# Designing a minibinder against PhoU

A methionine on a helix of PhoU, the phosphate-specific transport system accessory protein, marks this binding site. Nonpolar side chains lie beside it and charged ones flank the patch, which a 78-residue minibinder covers with two helices. All structures and binding outcomes here are computational predictions, not measurements.

Target sequence: MRNKFDRQLSQLNAELITMGALCEEAITNAVKYLTDSDEDSRDACLAADSQIDEKERDIETLCMKLILQQQPVAGDLRVVSSALKMISDMERIGDQASDIVEIAPYVAESGIEGSTHIRDMADAVIKMVSESVESFVKMDMDIAYQAIEHDNLVDELFDKVKDELIKSITESGRNAEALIDLLMIAKYFERIGDHAENIAEWVVYSITGKHKNPSHHREQDTRRDPHDLSGGR

Starting binder: RRKLERLELIAQVKEYLGRLVDQYRRRDDDDDDDDDDDEDDDDELDEEEAEEYLEFFEDYFDDALDELDDDDDDDDDE

The predicted pose of the binder on its target:
Amino acid sequence: MRNKFDRQLSQLNAELITMGALCEEAITNAVKYLTDSDEDSRDACLAADSQIDEKERDIETLCMKLILQQQPVAGDLRVVSSALKMISDMERIGDQASDIVEIAPYVAESGIEGSTHIRDMADAVIKMVSESVESFVKMDMDIAYQAIEHDNLVDELFDKVKDELIKSITESGRNAEALIDLLMIAKYFERIGDHAENIAEWVVYSITGKHKNPSHHREQDTRRDPHDLSGGR
Amino acid sequence: RRKLERLELIAQVKEYLGRLVDQYRRRDDDDDDDDDDDEDDDDELDEEEAEEYLEFFEDYFDDALDELDDDDDDDDDE
């Protein structure tokens, strides 16, 4: 139980590091495609997203087998079950990166310049993903809280993008569809940050045994808001 | 393959956790917490944690079942 569990936990940590690196790769290539319209970057983002899906299944199976074969004690079960929650958030990060590359051509066709704040948002969420995964592997609550606090930067950057786009629409009204698409892209980065924050909150749960605060997640989902445009498309 | 094997793994985890919760409930019924002859010197889950994990895996099972139903619509013929 002890040595075999420790080896399987090391394997789980290695797989989560790989999955986190794939999330960072997907985000990085989505930004590069948005900036440069390079089809290789689009293909790399979609390939990373596909590999995230495969890794999610592999990690899920490893977690289930750990629970059944090792019947871990309370703290160890929290670690394994938190990994199961984390991989769901990581898969959504991949999906959001893919959604960005789907919208990017409409922004490129318009000829408007992107916002440097969007690139800053991408850099911030990449750092949050890295911190969140590191906090799990190290079981380090200080790193997890650092990732949670960085969500404030992503929120501030989103507000700056929103203010810039409102001003552009107000001054001219031309390119409004492309400006709305750019706002959607910024919203997808903000959601990637929300998912990275969720990952860090699962790390806190794995250490403390308590959900941080149920009401802290009030907006992660109003997925009825912008995504619920799915009824409209 | 694949989705059915996943569903079976999740169901086994649910069954394990359900048995664990039943064990805790029998201890409470047995007598109260006057004193516990069993030492909980071990690293066992407490009852509240076991119930939370059971609920989590019940949701996970329902999600997995929904995914299987989507495939089944196309696959089967009825």

Each variant is built from and compared with the reference, the best design so far. Replaced residues always belong to the binder.

## Variant 1

This variant has glutamate in place of Gln12, glutamate in place of Asp43 and alanine in place of Tyr53. On the target, Gln12 touches Leu68, Asp43 grazes Val73 and Ala74, and Tyr53 lies against Leu77, Arg78 and Ser81 while hydrogen bonding to Tyr205.

The set is computed to be favorable and becomes the reference. Glu12 keeps its contact, Glu43 has no lasting one, and Ala53 touches only target Leu77. The pose shifts, so the smaller side chain may let the second helix settle differently.

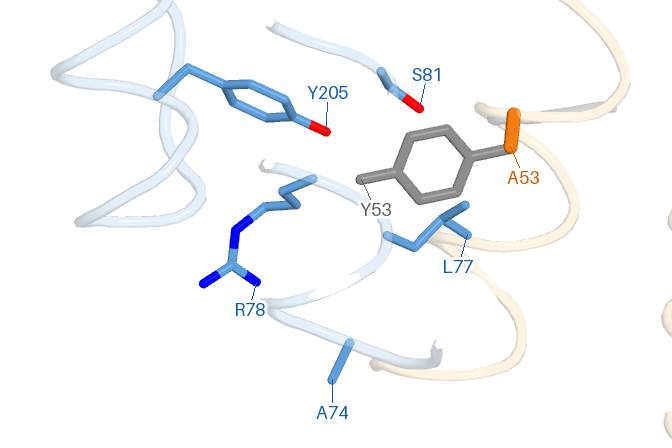
Alanine in place of Tyr53 near target Leu77, Arg78 and Tyr205, with the old side chain gray, the new one orange and target residues blue. Only one of the repeated predictions is pictured each time, with dashes for its possible hydrogen bonds; the text goes by what most predictions agree on, which may be fewer bonds.

## Variant 2

Lysine goes in place of Arg6, glutamate in place of Ala53 and valine in place of Phe57. Arg6 forms a salt bridge with target Glu60, Ala53 meets target Leu77, and Phe57 covers target Met64, Ile67 and Leu84.

The result is computed to be strongly unfavorable, with no reliable binding geometry. A charge beside a leucine and reduced nonpolar coverage are both plausible costs.

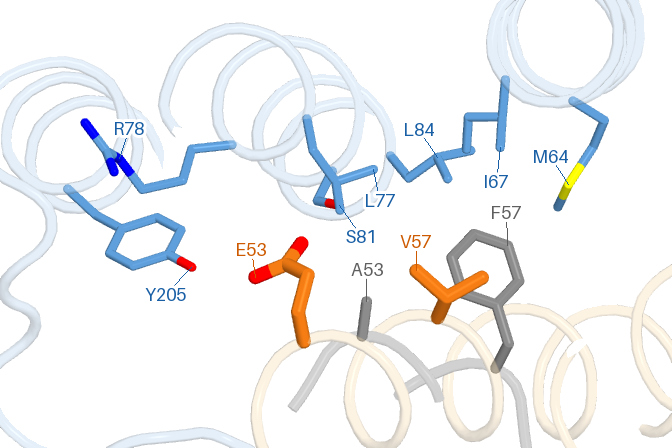
Glu53 and Val57, laid onto the reference pose, near target Met64, Leu77 and Leu84.

## Variant 3

Next come tyrosine in place of Arg6, methionine in place of Tyr16 and threonine in place of Glu55. Arg6 pairs with target Glu60, Tyr16 rests on target Ile67 and Gln71, and Glu55 has no regular partner.

Together they are computed to be very unfavorable, and placement becomes uncertain. Tyrosine cannot preserve the salt bridge, which may contribute.

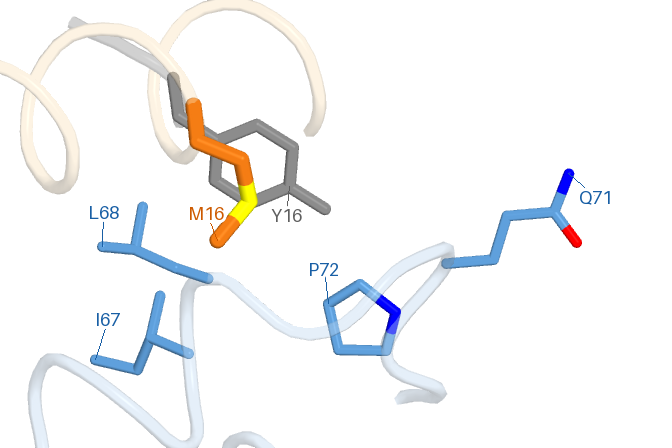
Methionine in place of Tyr16 beside target Ile67 and Gln71.

## Variant 4

The replacements are leucine in place of Ile10, aspartate in place of Glu49 and threonine in place of Asp59. Ile10 contacts target Met64, Glu49 touches target Ala74 and pairs with Arg78, and Asp59 makes no consistent contact.

This combination is computed to be markedly unfavorable. No dependable pose emerges, so contacts cannot identify the cause.

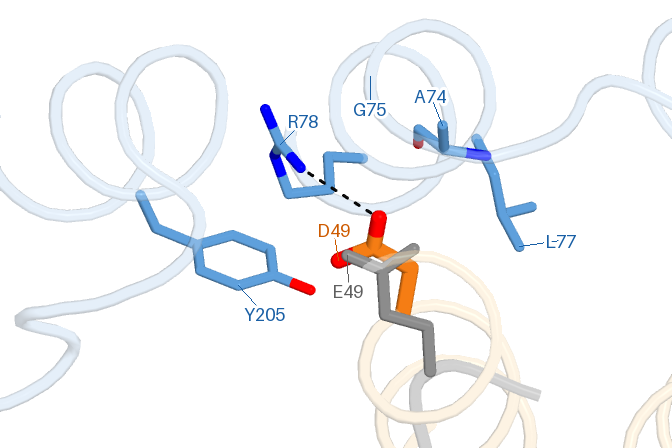
Aspartate in place of Glu49 near target Ala74 and Arg78.

## Variant 5

Here the binder has phenylalanine in place of Glu52, tryptophan in place of Phe57 and phenylalanine in place of Asp59. Glu52 brushes target Tyr205, Phe57 sits on target Met64, Ile67 and Leu84, and Asp59 is unengaged.

The change is computed to be unfavorable and leaves the pose in doubt. The added aromatic bulk may be hard to accommodate.

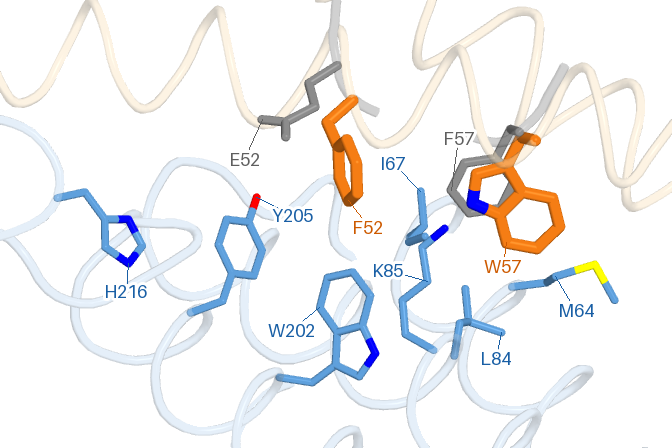
Trp57 and Phe52 with target Met64, Leu84 and Tyr205.

## Variant 6

Valine stands in place of Phe56, isoleucine in place of Phe57 and asparagine in place of Asp59. Phe56 touches target Lys85, Phe57 covers the Met64 patch, and Asp59 lacks a partner.

The effect is computed to be about neutral, so the reference stays. In a shifted pose, Val56 reaches target Ser81, Lys85, Trp202 and Tyr205, while Ile57 meets Ile67, Leu77, Ser81 and Leu84. Binder residues 57 and 60 both leave target Met64, perhaps offsetting those gains.

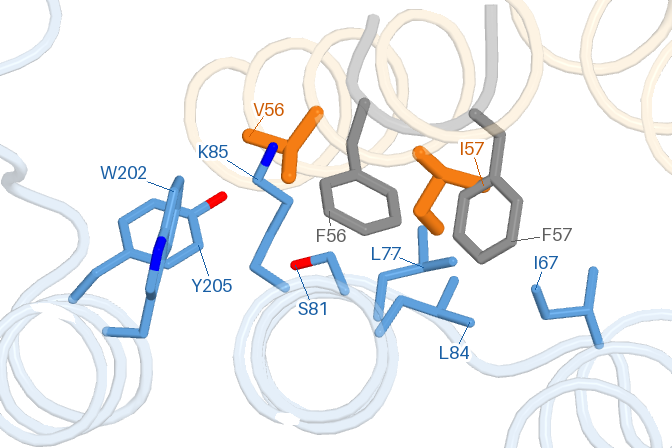
Val56 and Ile57 near target Ser81, Leu84 and Trp202, with the old binder laid onto the new pose.

## Variant 7

This variant carries asparagine in place of Asp32, alanine in place of Asp33 and isoleucine in place of Phe56. Both aspartates are loop residues without lasting target contacts, and Phe56 touches target Lys85.

The trio is computed to be favorable and is carried forward. The pose moves, Ile56 contacts target Ser81, Lys85, Trp202 and Tyr205, and binder Asp59 gains a salt bridge with Lys85. Isoleucine probably suits this spot better than a flat ring, although the loop replacements may also contribute.

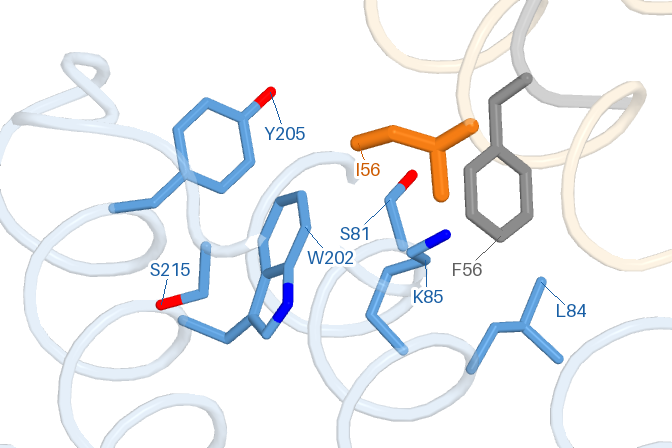
Isoleucine in place of Phe56 among target Ser81, Lys85, Trp202 and Tyr205.

## Variant 8

Tyrosine is put in place of Arg6, isoleucine in place of Val13 and methionine in place of Phe61. Arg6 pairs with target Glu60 close to the like-charged Arg57. Val13 contacts target Met64, Ile67 and Leu68, and Phe61 meets target Glu60, Met64 and Leu84.

The variant is computed to be highly unfavorable and has no convincing pose. Crowding at position 13 or the missing salt bridge could be responsible.

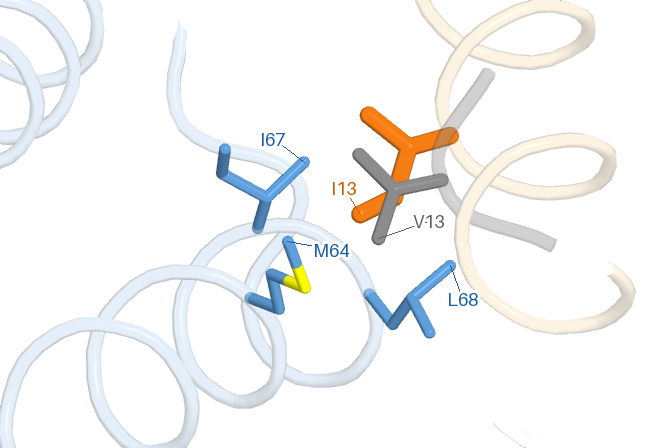
Isoleucine in place of Val13 facing target Met64, Ile67 and Leu68.

## Variant 9

The binder receives histidine in place of Arg6, phenylalanine in place of Tyr16 and tryptophan in place of Phe61. Arg6 pairs with target Glu60, Tyr16 touches target Ile67, Leu68 and Gln71, and Phe61 borders target Met64.

A strongly unfavorable effect is computed, with placement unresolved. Histidine, shorter and mostly uncharged, is probably a poor stand-in for arginine.

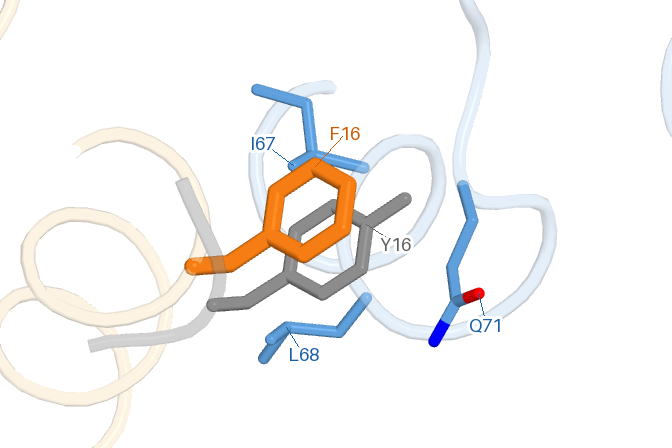
Phenylalanine in place of Tyr16 beside target Ile67, Leu68 and Gln71.

## Variant 10

Threonine goes in place of Tyr16, isoleucine in place of Asp46 and methionine in place of Phe57. On the target, Tyr16 covers Ile67, Leu68 and Gln71, Asp46 skims Ala74, and Phe57 now touches only Met64.

The outcome is computed to be essentially unchanged, and the reference is retained. Met57 reaches target Ile67, Leu77, Val80, Ser81 and Leu84, whereas Thr16 and Ile46 make only glancing contacts. Gains at 57 may balance losses at 16.

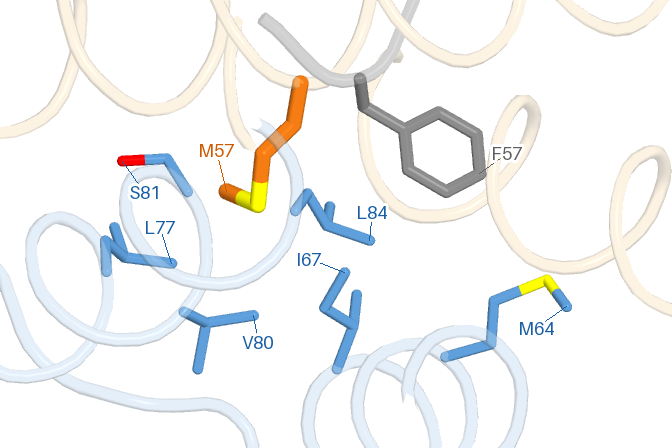
Methionine in place of Phe57 among target Met64, Ile67, Leu77 and Leu84.

## Variant 11

This set has lysine in place of Arg6, methionine in place of Ile10 and alanine in place of Glu12. The original residues contact target Glu60, Met64 and Leu68, respectively.

It is computed to be very unfavorable, yielding no trustworthy pose. Lysine keeps the charge, so arginine's hydrogen-bonding geometry may matter, or the other replacements may explain the loss.

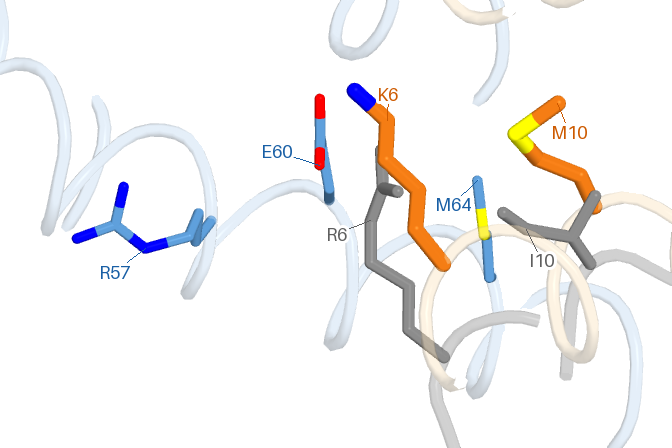
Lys6 and Met10 near target Arg57, Glu60 and Met64.

## Variant 12

Leucine appears in place of Ile10, tyrosine in place of Leu20 and glutamine in place of Phe57. Ile10 and Phe57 both rest on target Met64, and Leu20 grazes target Leu77.

These replacements are computed to be sharply unfavorable, and docking is uncertain. A polar amide may be ill suited to this nonpolar patch.

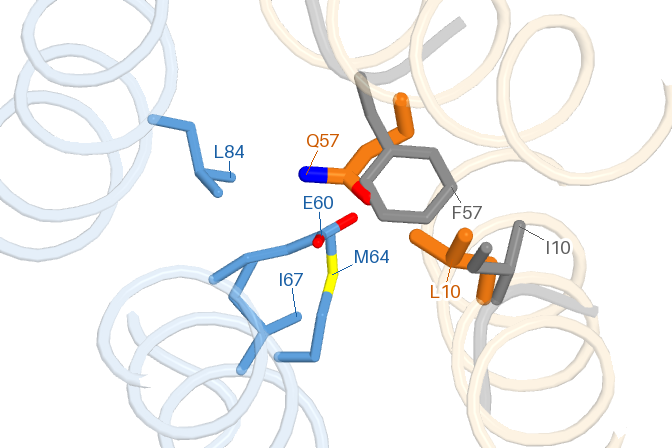
Gln57 and Leu10 near target Met64, Ile67 and Leu84.

## Variant 13

The variant has leucine in place of Ile10, alanine in place of Val13 and glutamate in place of Gly18. Ile10 touches target Met64, Val13 spans target Met64, Ile67 and Leu68, and Gly18 has no steady partner.

The combination is computed to be strongly unfavorable. Leu10 touches target Glu60 and Met64, Ala13 retains only Leu68, and Glu18 remains unengaged. Alanine probably leaves a gap, though every variant containing Leu10 fares poorly.

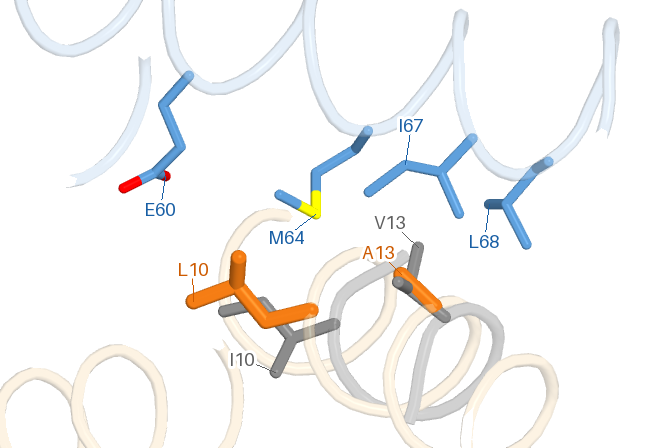
Ala13 and Leu10 facing target Glu60, Met64, Ile67 and Leu68.

## Variant 14

Valine goes in place of Glu49, glutamate in place of Ile56 and tryptophan in place of Phe57. On the target, Glu49 touches Ala74 and pairs with Arg78, Ile56 contacts Ser81, Lys85, Trp202 and Tyr205, and Phe57 meets Met64.

The result is computed to be markedly unfavorable. In an altered pose, Val49 touches target Leu77 and Arg78 without a salt bridge, and Trp57 meets Met64 and Leu84. Glu56 pairs with target Lys85, which apparently cannot compensate for the lost packing and Arg78 pairing.

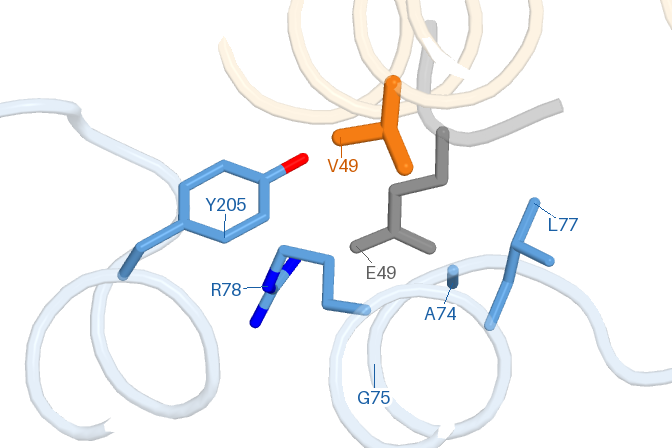
Valine in place of Glu49 near target Leu77 and Arg78.

## Variant 15

Serine stands in place of Arg1, tyrosine in place of Asp46 and aspartate in place of Glu49. Arg1 has no lasting contact, Asp46 brushes target Ala74, and Glu49 touches Ala74 and pairs with target Arg78.

This set is computed to be favorable and becomes the reference. Ser1 stays unengaged, Tyr46 settles against target Ala74, and Asp49 keeps the salt bridge. The ring's added packing may help. Asp49 also appears in variant 4, so that loss probably reflects its companions or the earlier background.

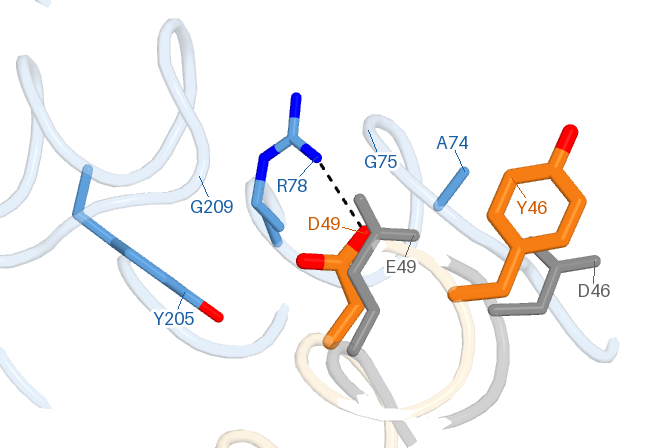
Asp49 and Tyr46 beside target Ala74 and Arg78.

## What the target wants

The best design combines variants 1, 7 and 15. It is predicted to bind far better than the start, with a confidently modelled interface.

Final binder: SRKLERLELIAEVKEYLGRLVDQYRRRDDDDNADDDDDEDDDEELYEEDAEEALEIFEDYFDDALDELDDDDDDDDDE

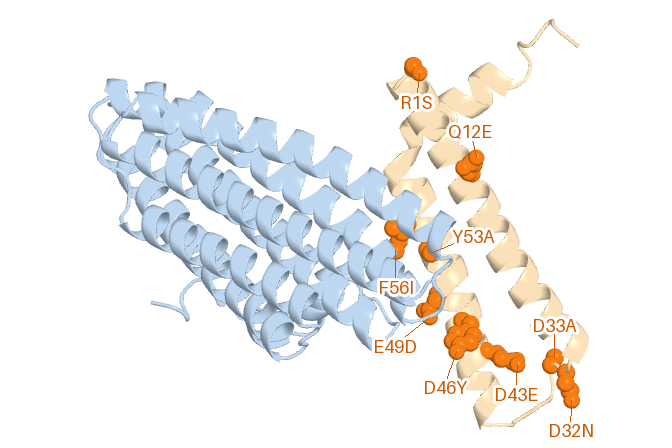
The final complex, with the target pale blue, the binder pale orange and side chains that differ from the start as orange spheres.

Because replacements come in groups, individual preferences remain inferences. The predictions favor nonpolar coverage of target Met64, Ile67 and Leu68 by binder Leu9, Ile10, Val13, Tyr16, Phe57 and Phe61. Position 57 appears to tolerate isoleucine or methionine. Along the second helix, they favor tyrosine at 46, a small residue at 53 against target Leu77, and isoleucine at 56 near target Trp202. Binder Tyr60 hydrogen bonds to target Glu56 and Glu60.

Complementary charges frame this core: binder Arg6, Asp49 and Asp59 pair with target Glu60, Arg78 and Lys85, respectively. The predictions argue against replacing Arg6, Ile10 or Val13, placing glutamate at 53 or 56, removing the acid at 49, or using valine, glutamine or tryptophan at 57.